Designing a minibinder for SsrA-binding protein

The target is SsrA-binding protein from Sphingopyxis alaskensis, a partner of tmRNA in rescuing stalled bacterial ribosomes.

Target sequence: MVRPQSAAEFDKKKVVAENRRARFDYAIEQVFEAGIALQGTEVKSLRFGEGTIAESYAEVNGGEVWLINANIPEFSHGNRFNHEPKRPRKLLLNWREINKLHAGVARQGMTLVPLSVYFNSRGRAKVELALAKGKKAHDKRESIKERDWKRDKQRLLKDRG

Starting 80-residue binder: DILDEIDELIEEEDFNEAGYVLSDYADDKLADTDDDIYEFYFDGDGLFRIYTFSGDDGSYVDYETVSIAELIEIARRLVQ

The predicted pose of the binder on its target:
Amino acid sequence: MVRPQSAAEFDKKKVVAENRRARFDYAIEQVFEAGIALQGTEVKSLRFGEGTIAESYAEVNGGEVWLINANIPEFSHGNRFNHEPKRPRKLLLNWREINKLHAGVARQGMTLVPLSVYFNSRGRAKVELALAKGKKAHDKRESIKERDWKRDKQRLLKDRG
Amino acid sequence: DILDEIDELIEEEDFNEAGYVLSDYADDKLADTDDDIYEFYFDGDGLFRIYTFSGDDGSYVDYETVSIAELIEIARRLVQ
Repeated sequence: MVRPQSAAEFDKKKVVAENRRARFDYAIEQVFEAGIALQGTEVKSLRFGEGTIAESYAEVNGGEVWLINANIPEFSHGNRFNHEPKRPRKLLLNWREINKLHAGVARQGMTLVPLSVYFNSRGRAKVELALAKGKKAHDKRESIKERDWKRDKQRLLKDRG
Repeated sequence: DILDEIDELIEEEDFNEAGYVLSDYADDKLADTDDDIYEFYFDGDGLFRIYTFSGDDGSYVDYETVSIAELIEIARRLVQ
């Protein structure tokens, strides 16, 4: 796992893209913060709030982790063709993290799901990457009930206050 | 002392943590400069990758692979 950002950086985190359905579709086992190798025009597009990861996934290939099918549109007013919008992009993780992800995929049949793309306070793009397992329709309904119950419980505790 | 911490982590073979500690130090040390941004990742087999990001826009530039001895020398230069 890449070391978390400082407390000051937490307040300055700028989320650009989210996979809001991921927690509904997947049982998340572990979350990693990964760097991402971007071209300059991709950084510009992301800073303008342009990018989608809802249809993306990651895979381990050749000892590296790759973000696949994430769409970062061409920067509008930029020069011709600094990047392909859906090109594979290398995620930057240390050796221990890559091994954990590889084992999860290879041994446990898990999927690597990008949850969000954000900028830290230093201007580096990061990807919140989940090691996750798909949910069946029944499991999705149980997760919704548990969330609603937790919300109701929180309200009751506040009223007793 | 950061150099003592890096040396200790390397002696304990905690190479991933050594990379994290050096990356945090470099980020703090270079934050107010025109320099590029560096992140140090252990790459296995006694090697580290040093990823370079542009100080201008945060885009990825390249990486280079260094030995542990080279990493320690880089750490010494950063402290200077």

The target's site includes a stretch from Lys90 to Glu97, a basic patch of Arg122, Arg124 and Lys126, and a loop from Ala37 to Gln39. Each round mutates the current lead, meaning the best binder so far. All structures and binding outcomes here are computed, not measured.

1. We begin with Y51F in the binder's second strand, where tyrosine rests against target Leu92. Should this mutation be made, recognition of the target is predicted to continue about unaltered. Phe51 touches target Leu92 and Leu93, while polar contacts shuffle elsewhere. The hydroxyl seems dispensable here, and the starting design remains the current lead.

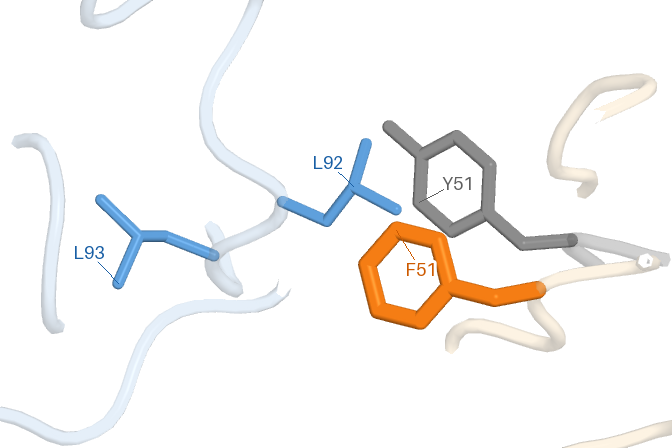
Y51F beside target Leu92 and Leu93, with the old side chain gray, the new one orange and target residues blue. The close-ups each come from a single predicted structure, whose polar contacts are dashed; the text goes by what most predictions agree on, which may be fewer bonds.

2. N16S shortens a second-helix asparagine that lies against target Asn94. If the binder is given this mutation, it is expected to bind better. Ser16 keeps that contact, though binder Asp24 loses its salt bridge to target Arg3. A smaller side chain may fit more comfortably, but the contacts offer no clear explanation. N16S is carried forward.

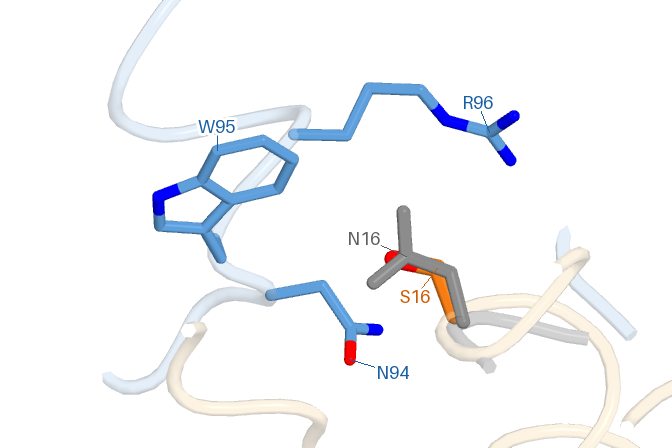
N16S with target Asn94, Trp95 and Arg96.

3. D27E lengthens a second-helix aspartate that forms salt bridges with target Arg122 and Arg124. My prediction is that it leaves binding essentially unchanged. Glu27 pairs only with Arg122, suggesting that one bridge from this position can suffice. The current lead stays.

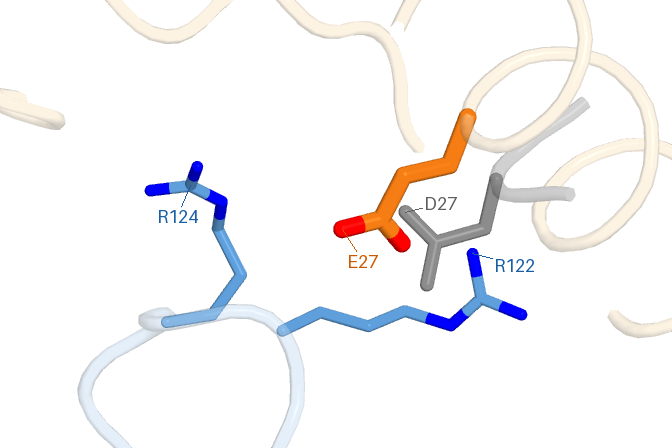
D27E with target Arg122 and Arg124.

4. F53V replaces a second-strand phenylalanine that leans on target Leu92 and Arg124. Should it be made, predicted recognition deteriorates sharply. No reliable binding arrangement emerges, probably because valine cannot cover the surface that the ring does. Phe53 stays.

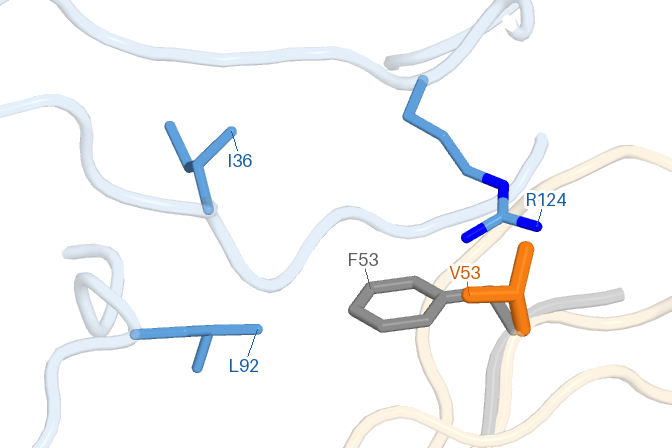
F53V with target Ile36, Leu92 and Arg124.

5. R49E reverses a second-strand charge. The arginine pairs with target Glu64 but also sits near positively charged Lys90. Given this mutation, the binder is predicted to bind better. Glu49 makes the opposite trade, pairing with Lys90 while sitting near Glu64. Binder Ser16 and Glu17 also gain a hydrogen bond and a salt bridge, respectively, to target Arg96, although binder Phe42 and Phe53 lose some packing. The new pairings plausibly outweigh those losses, and R49E joins the current lead.

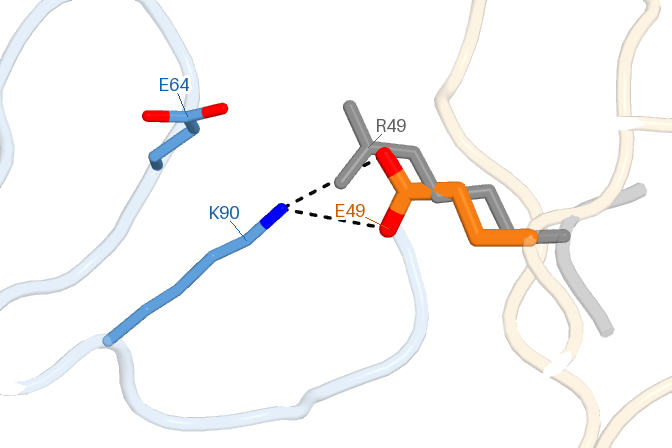
R49E with target Glu64 and Lys90.

6. This round combines I2V, G19A and D43N. In the binder's first helix, Ile2 has no lasting target contact, while Gly19 in the second helix grazes target Asn94 and Asp43 in the first strand grazes target Trp95. My prediction is that the trio strengthens binding. The contacts look the same afterward and do not explain the gain. Alanine could steady the helix, but no mutation can be credited alone. All three are kept.

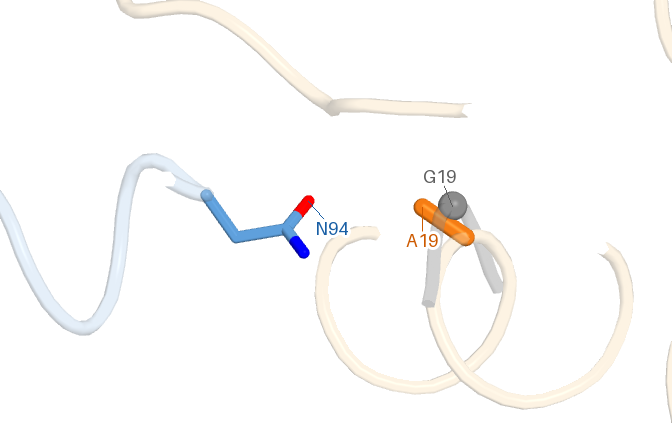
G19A with target Asn94.

7. Next come Y20F, D28L and S59K. On the binder's second helix, Tyr20 lies against target Asn94, Arg96 and Glu97, hydrogen bonding to the last, and Asp28 pairs with target Arg122. The binder's loop residue Ser59 brushes the target around Gln39. Should all three be made, recognition is expected to deteriorate greatly. The model finds no convincing complex. Removing a hydrogen bond and a salt bridge, or adding lysine near a basic surface, could be responsible. None is kept.

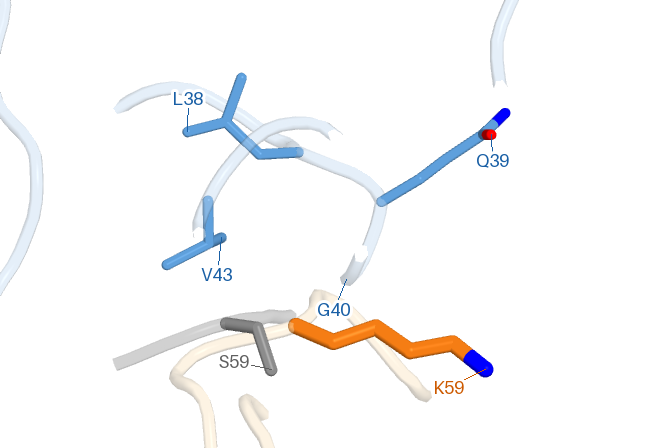
S59K with target Leu38, Gln39, Gly40 and Val43.

8. D34A trims a loop aspartate that has no consistent target contact. If the binder is given this mutation, it will likely bind about the same, by prediction. Alanine makes no stable contact either, so the position seems peripheral. The current lead stays.

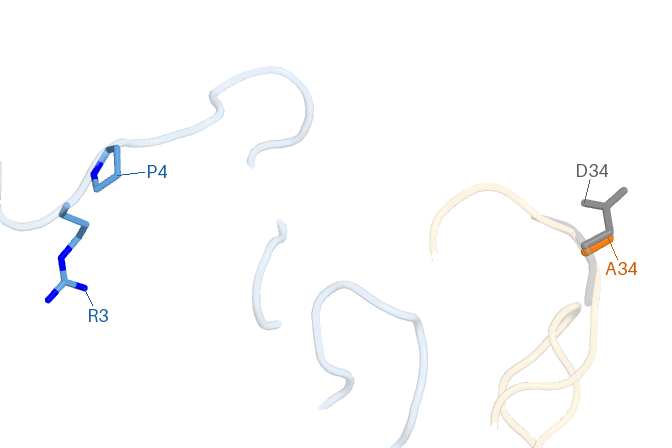
D34A with target Arg3 and Pro4.

9. D32E, Y41E and E49W arrive together. The binder's loop residue Asp32 has no lasting contact, its first-strand Tyr41 nestles against target Leu92, Leu93 and Asn94, and its Glu49 pairs with target Lys90. My prediction is that this set weakens binding severely. No dependable pose is found. Putting a charge against leucines and removing a salt bridge are both plausible causes. The set is dropped.

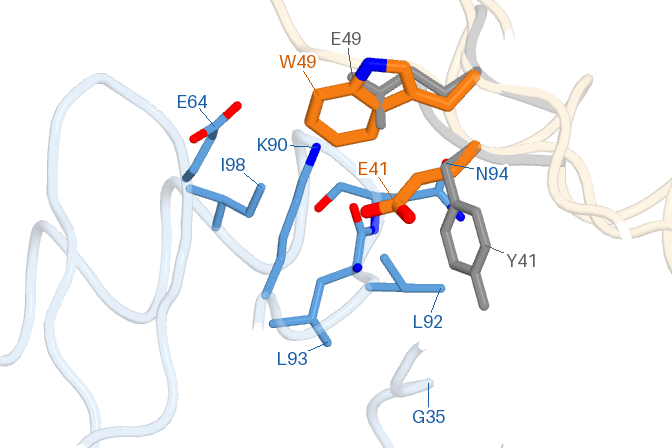
Y41E and E49W laid onto the earlier design's pose, with target residues including Glu64, Lys90, Leu92 and Asn94.

10. T33N changes a loop threonine with no regular hold on the target. Should it be made, modelled recognition continues much as before. Asparagine finds no steady partner either, which probably explains the indifference. The current lead stays.

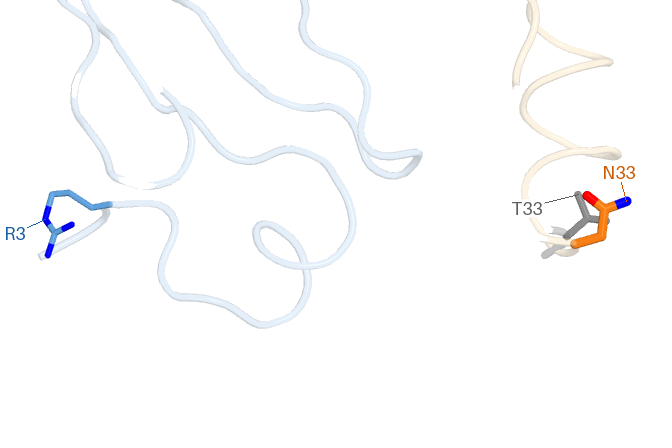
T33N with target Arg3.

11. Y41N alone replaces the ring that rests on target Leu92, Leu93 and Asn94. Given this mutation, the binder is predicted to bind far worse, and it cannot be placed on the target with confidence. A small polar amide presumably cannot replace the broad aromatic surface, which also fits round 9. Tyr41 stays.

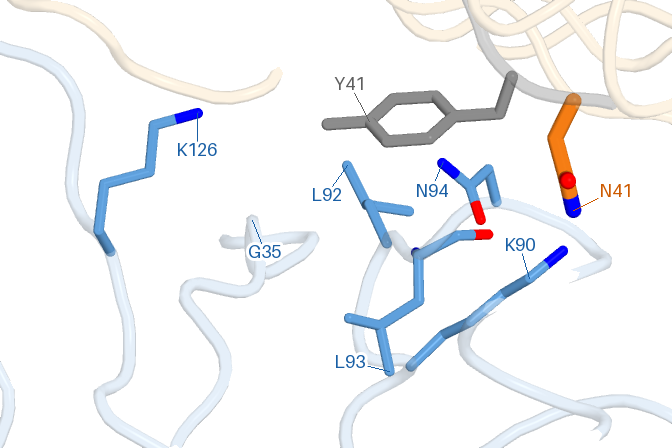
Y41N with target residues including Leu92, Leu93, Asn94 and Lys126.

12. This round brings S16D, D34Y and N43D. Binder Ser16 touches target Asn94 and Arg96 and hydrogen bonds to the Arg96 backbone. Binder Asp34 has no steady contact, and Asn43 skims target Trp95. My prediction is that the combination weakens binding greatly. Yet Asp16 adds a backbone hydrogen bond to Trp95 and a salt bridge to Arg96, while binder Glu17 loses its own bridge to that arginine. The other two positions gain nothing. Neighboring acids may compete, but the contacts do not explain so large a drop. None is kept.

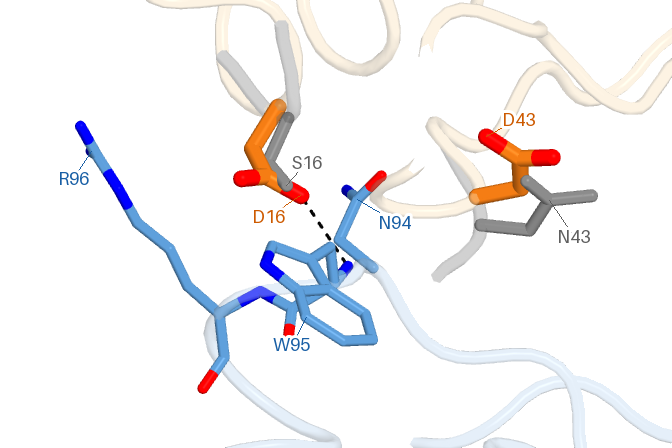
S16D and N43D with target Asn94, Trp95 and Arg96.

13. E17Y, Y41T and D56F change the binder's acid paired with target Arg96, its ring on target Leu92 to Asn94, and a loop aspartate without lasting contacts. Should they be made, computed recognition deteriorates steeply, leaving no trustworthy pose. Losing Tyr41 could be enough, as round 11 suggests, though the lost acid may contribute. The current lead stays.

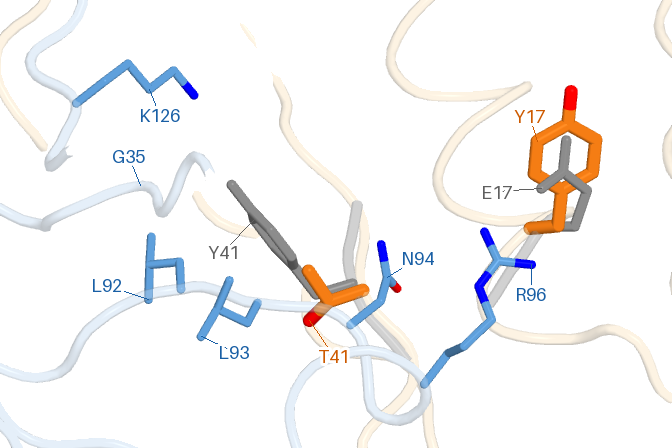
Y41T and E17Y laid onto the earlier design's pose, with target residues including Leu92, Asn94 and Arg96.

14. Now come A31I, Y51H and G58L. The binder's second-helix Ala31 grazes target Arg122, and its loop Gly58 grazes target Gly123. Binder Tyr51 rests on target Leu92 and by now hydrogen bonds to Lys90. With these mutations, the binder is expected to bind far worse. It adopts a different pose, with His51 against target Gly40 and Lys44 and hydrogen bonded to Arg47, while Ile31 and Leu58 make no steady contact. Histidine may suit Leu92 less than tyrosine or phenylalanine does, but its effect is not isolated. The set is dropped.

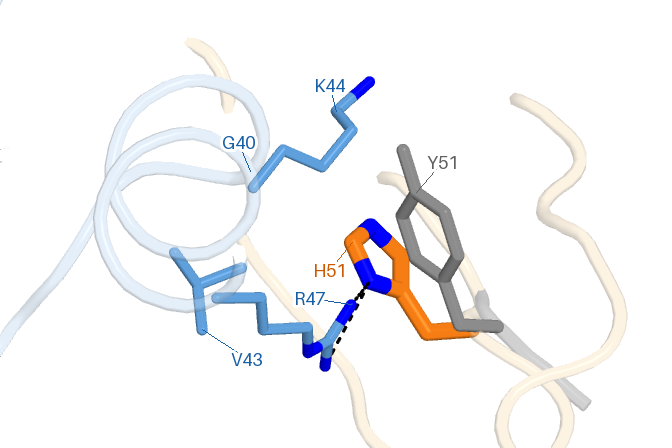
Y51H with target Gly40, Val43, Lys44 and Arg47, the old binder laid onto the new pose.

15. G58Y, Y60V and Y63Q are tried together. In the binder's loop, Gly58 only brushes target Gly123, while Tyr60 touches target Ala37 and shares a backbone hydrogen bond with Leu38. Binder Tyr63, in the third strand, has no steady contact. My prediction is that this set strengthens binding. Tyr58 lies against target Gly123 and Arg124, Val60 preserves the old contacts, and Gln63 stays unengaged. Binder Ser59 settles against target Gln39, while binder Ile37 leaves Arg124. The new ring is a plausible contributor, though it is not tested alone. All three join the current lead.

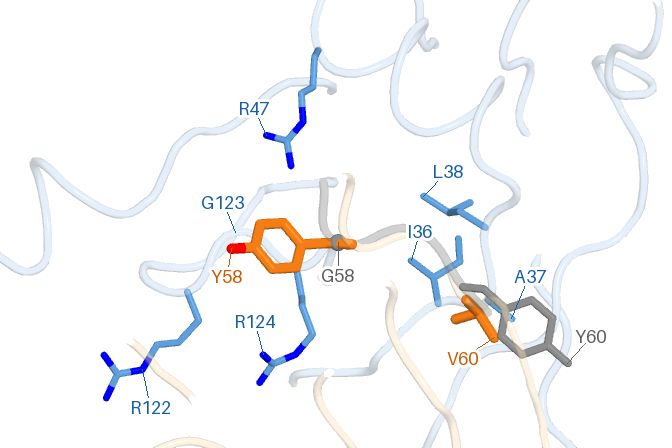
Y60V and G58Y with target residues including Ala37, Leu38, Gly123 and Arg124.

16. E17K reverses the second-helix charge that pairs with target Arg96. Should it be made, predicted recognition deteriorates sharply. Lys17 has no steady partner, and binder Tyr20 also loses touch with Arg96. Trading attraction for repulsion is the likely cause. Glu17 stays.

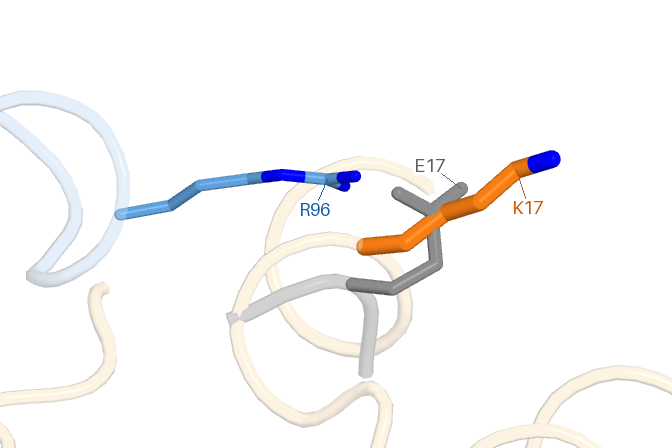
E17K with target Arg96.

The best design is the one from round 15, carrying I2V, N16S, G19A, D43N, R49E, G58Y, Y60V and Y63Q. It has a confidently modelled interface and is predicted to bind far better than the start.

Final sequence: DVLDEIDELIEEEDFSEAAYVLSDYADDKLADTDDDIYEFYFNGDGLFEIYTFSGDDYSVVDQETVSIAELIEIARRLVQ

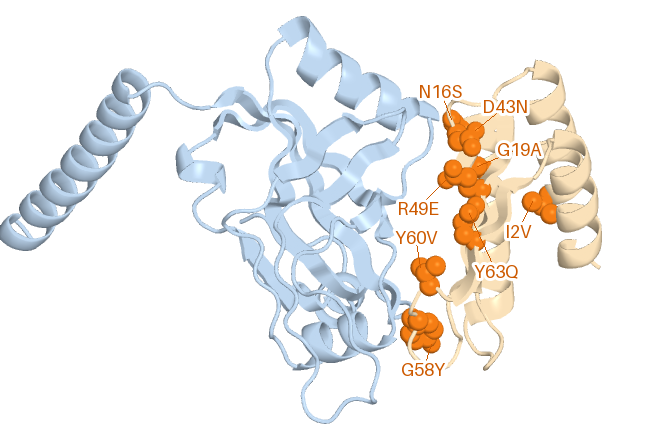
The final complex, with the target pale blue, the binder pale orange and side chains that differ from the start as orange spheres.

For this target, the predictions favor aromatic rings flanked by well-placed acids. Single mutations make the strongest case for binder Tyr41 on target Leu92 to Asn94, binder Phe53 against target Arg124, and binder Glu17 paired with target Arg96. They also favor serine over asparagine at binder position 16, and glutamate over arginine at 49, facing target Lys90.

Supporting roles, less directly established, go to the binder's Tyr20 near target Glu97, its Tyr51 on target Leu92 and its Tyr58 on target Gly123 and Arg124. Binder Asp27, Asp28 and Glu39 complement the basic patch, and the backbones of binder Phe42 and Val60 hydrogen bond to target Trp95 and Leu38, respectively.

The predictions argue against shrinking the rings at binder positions 41 and 53 or placing a positive charge at 17. They also caution against trusting extra contacts alone, since the variant with Asp16 gains some and still fares far worse.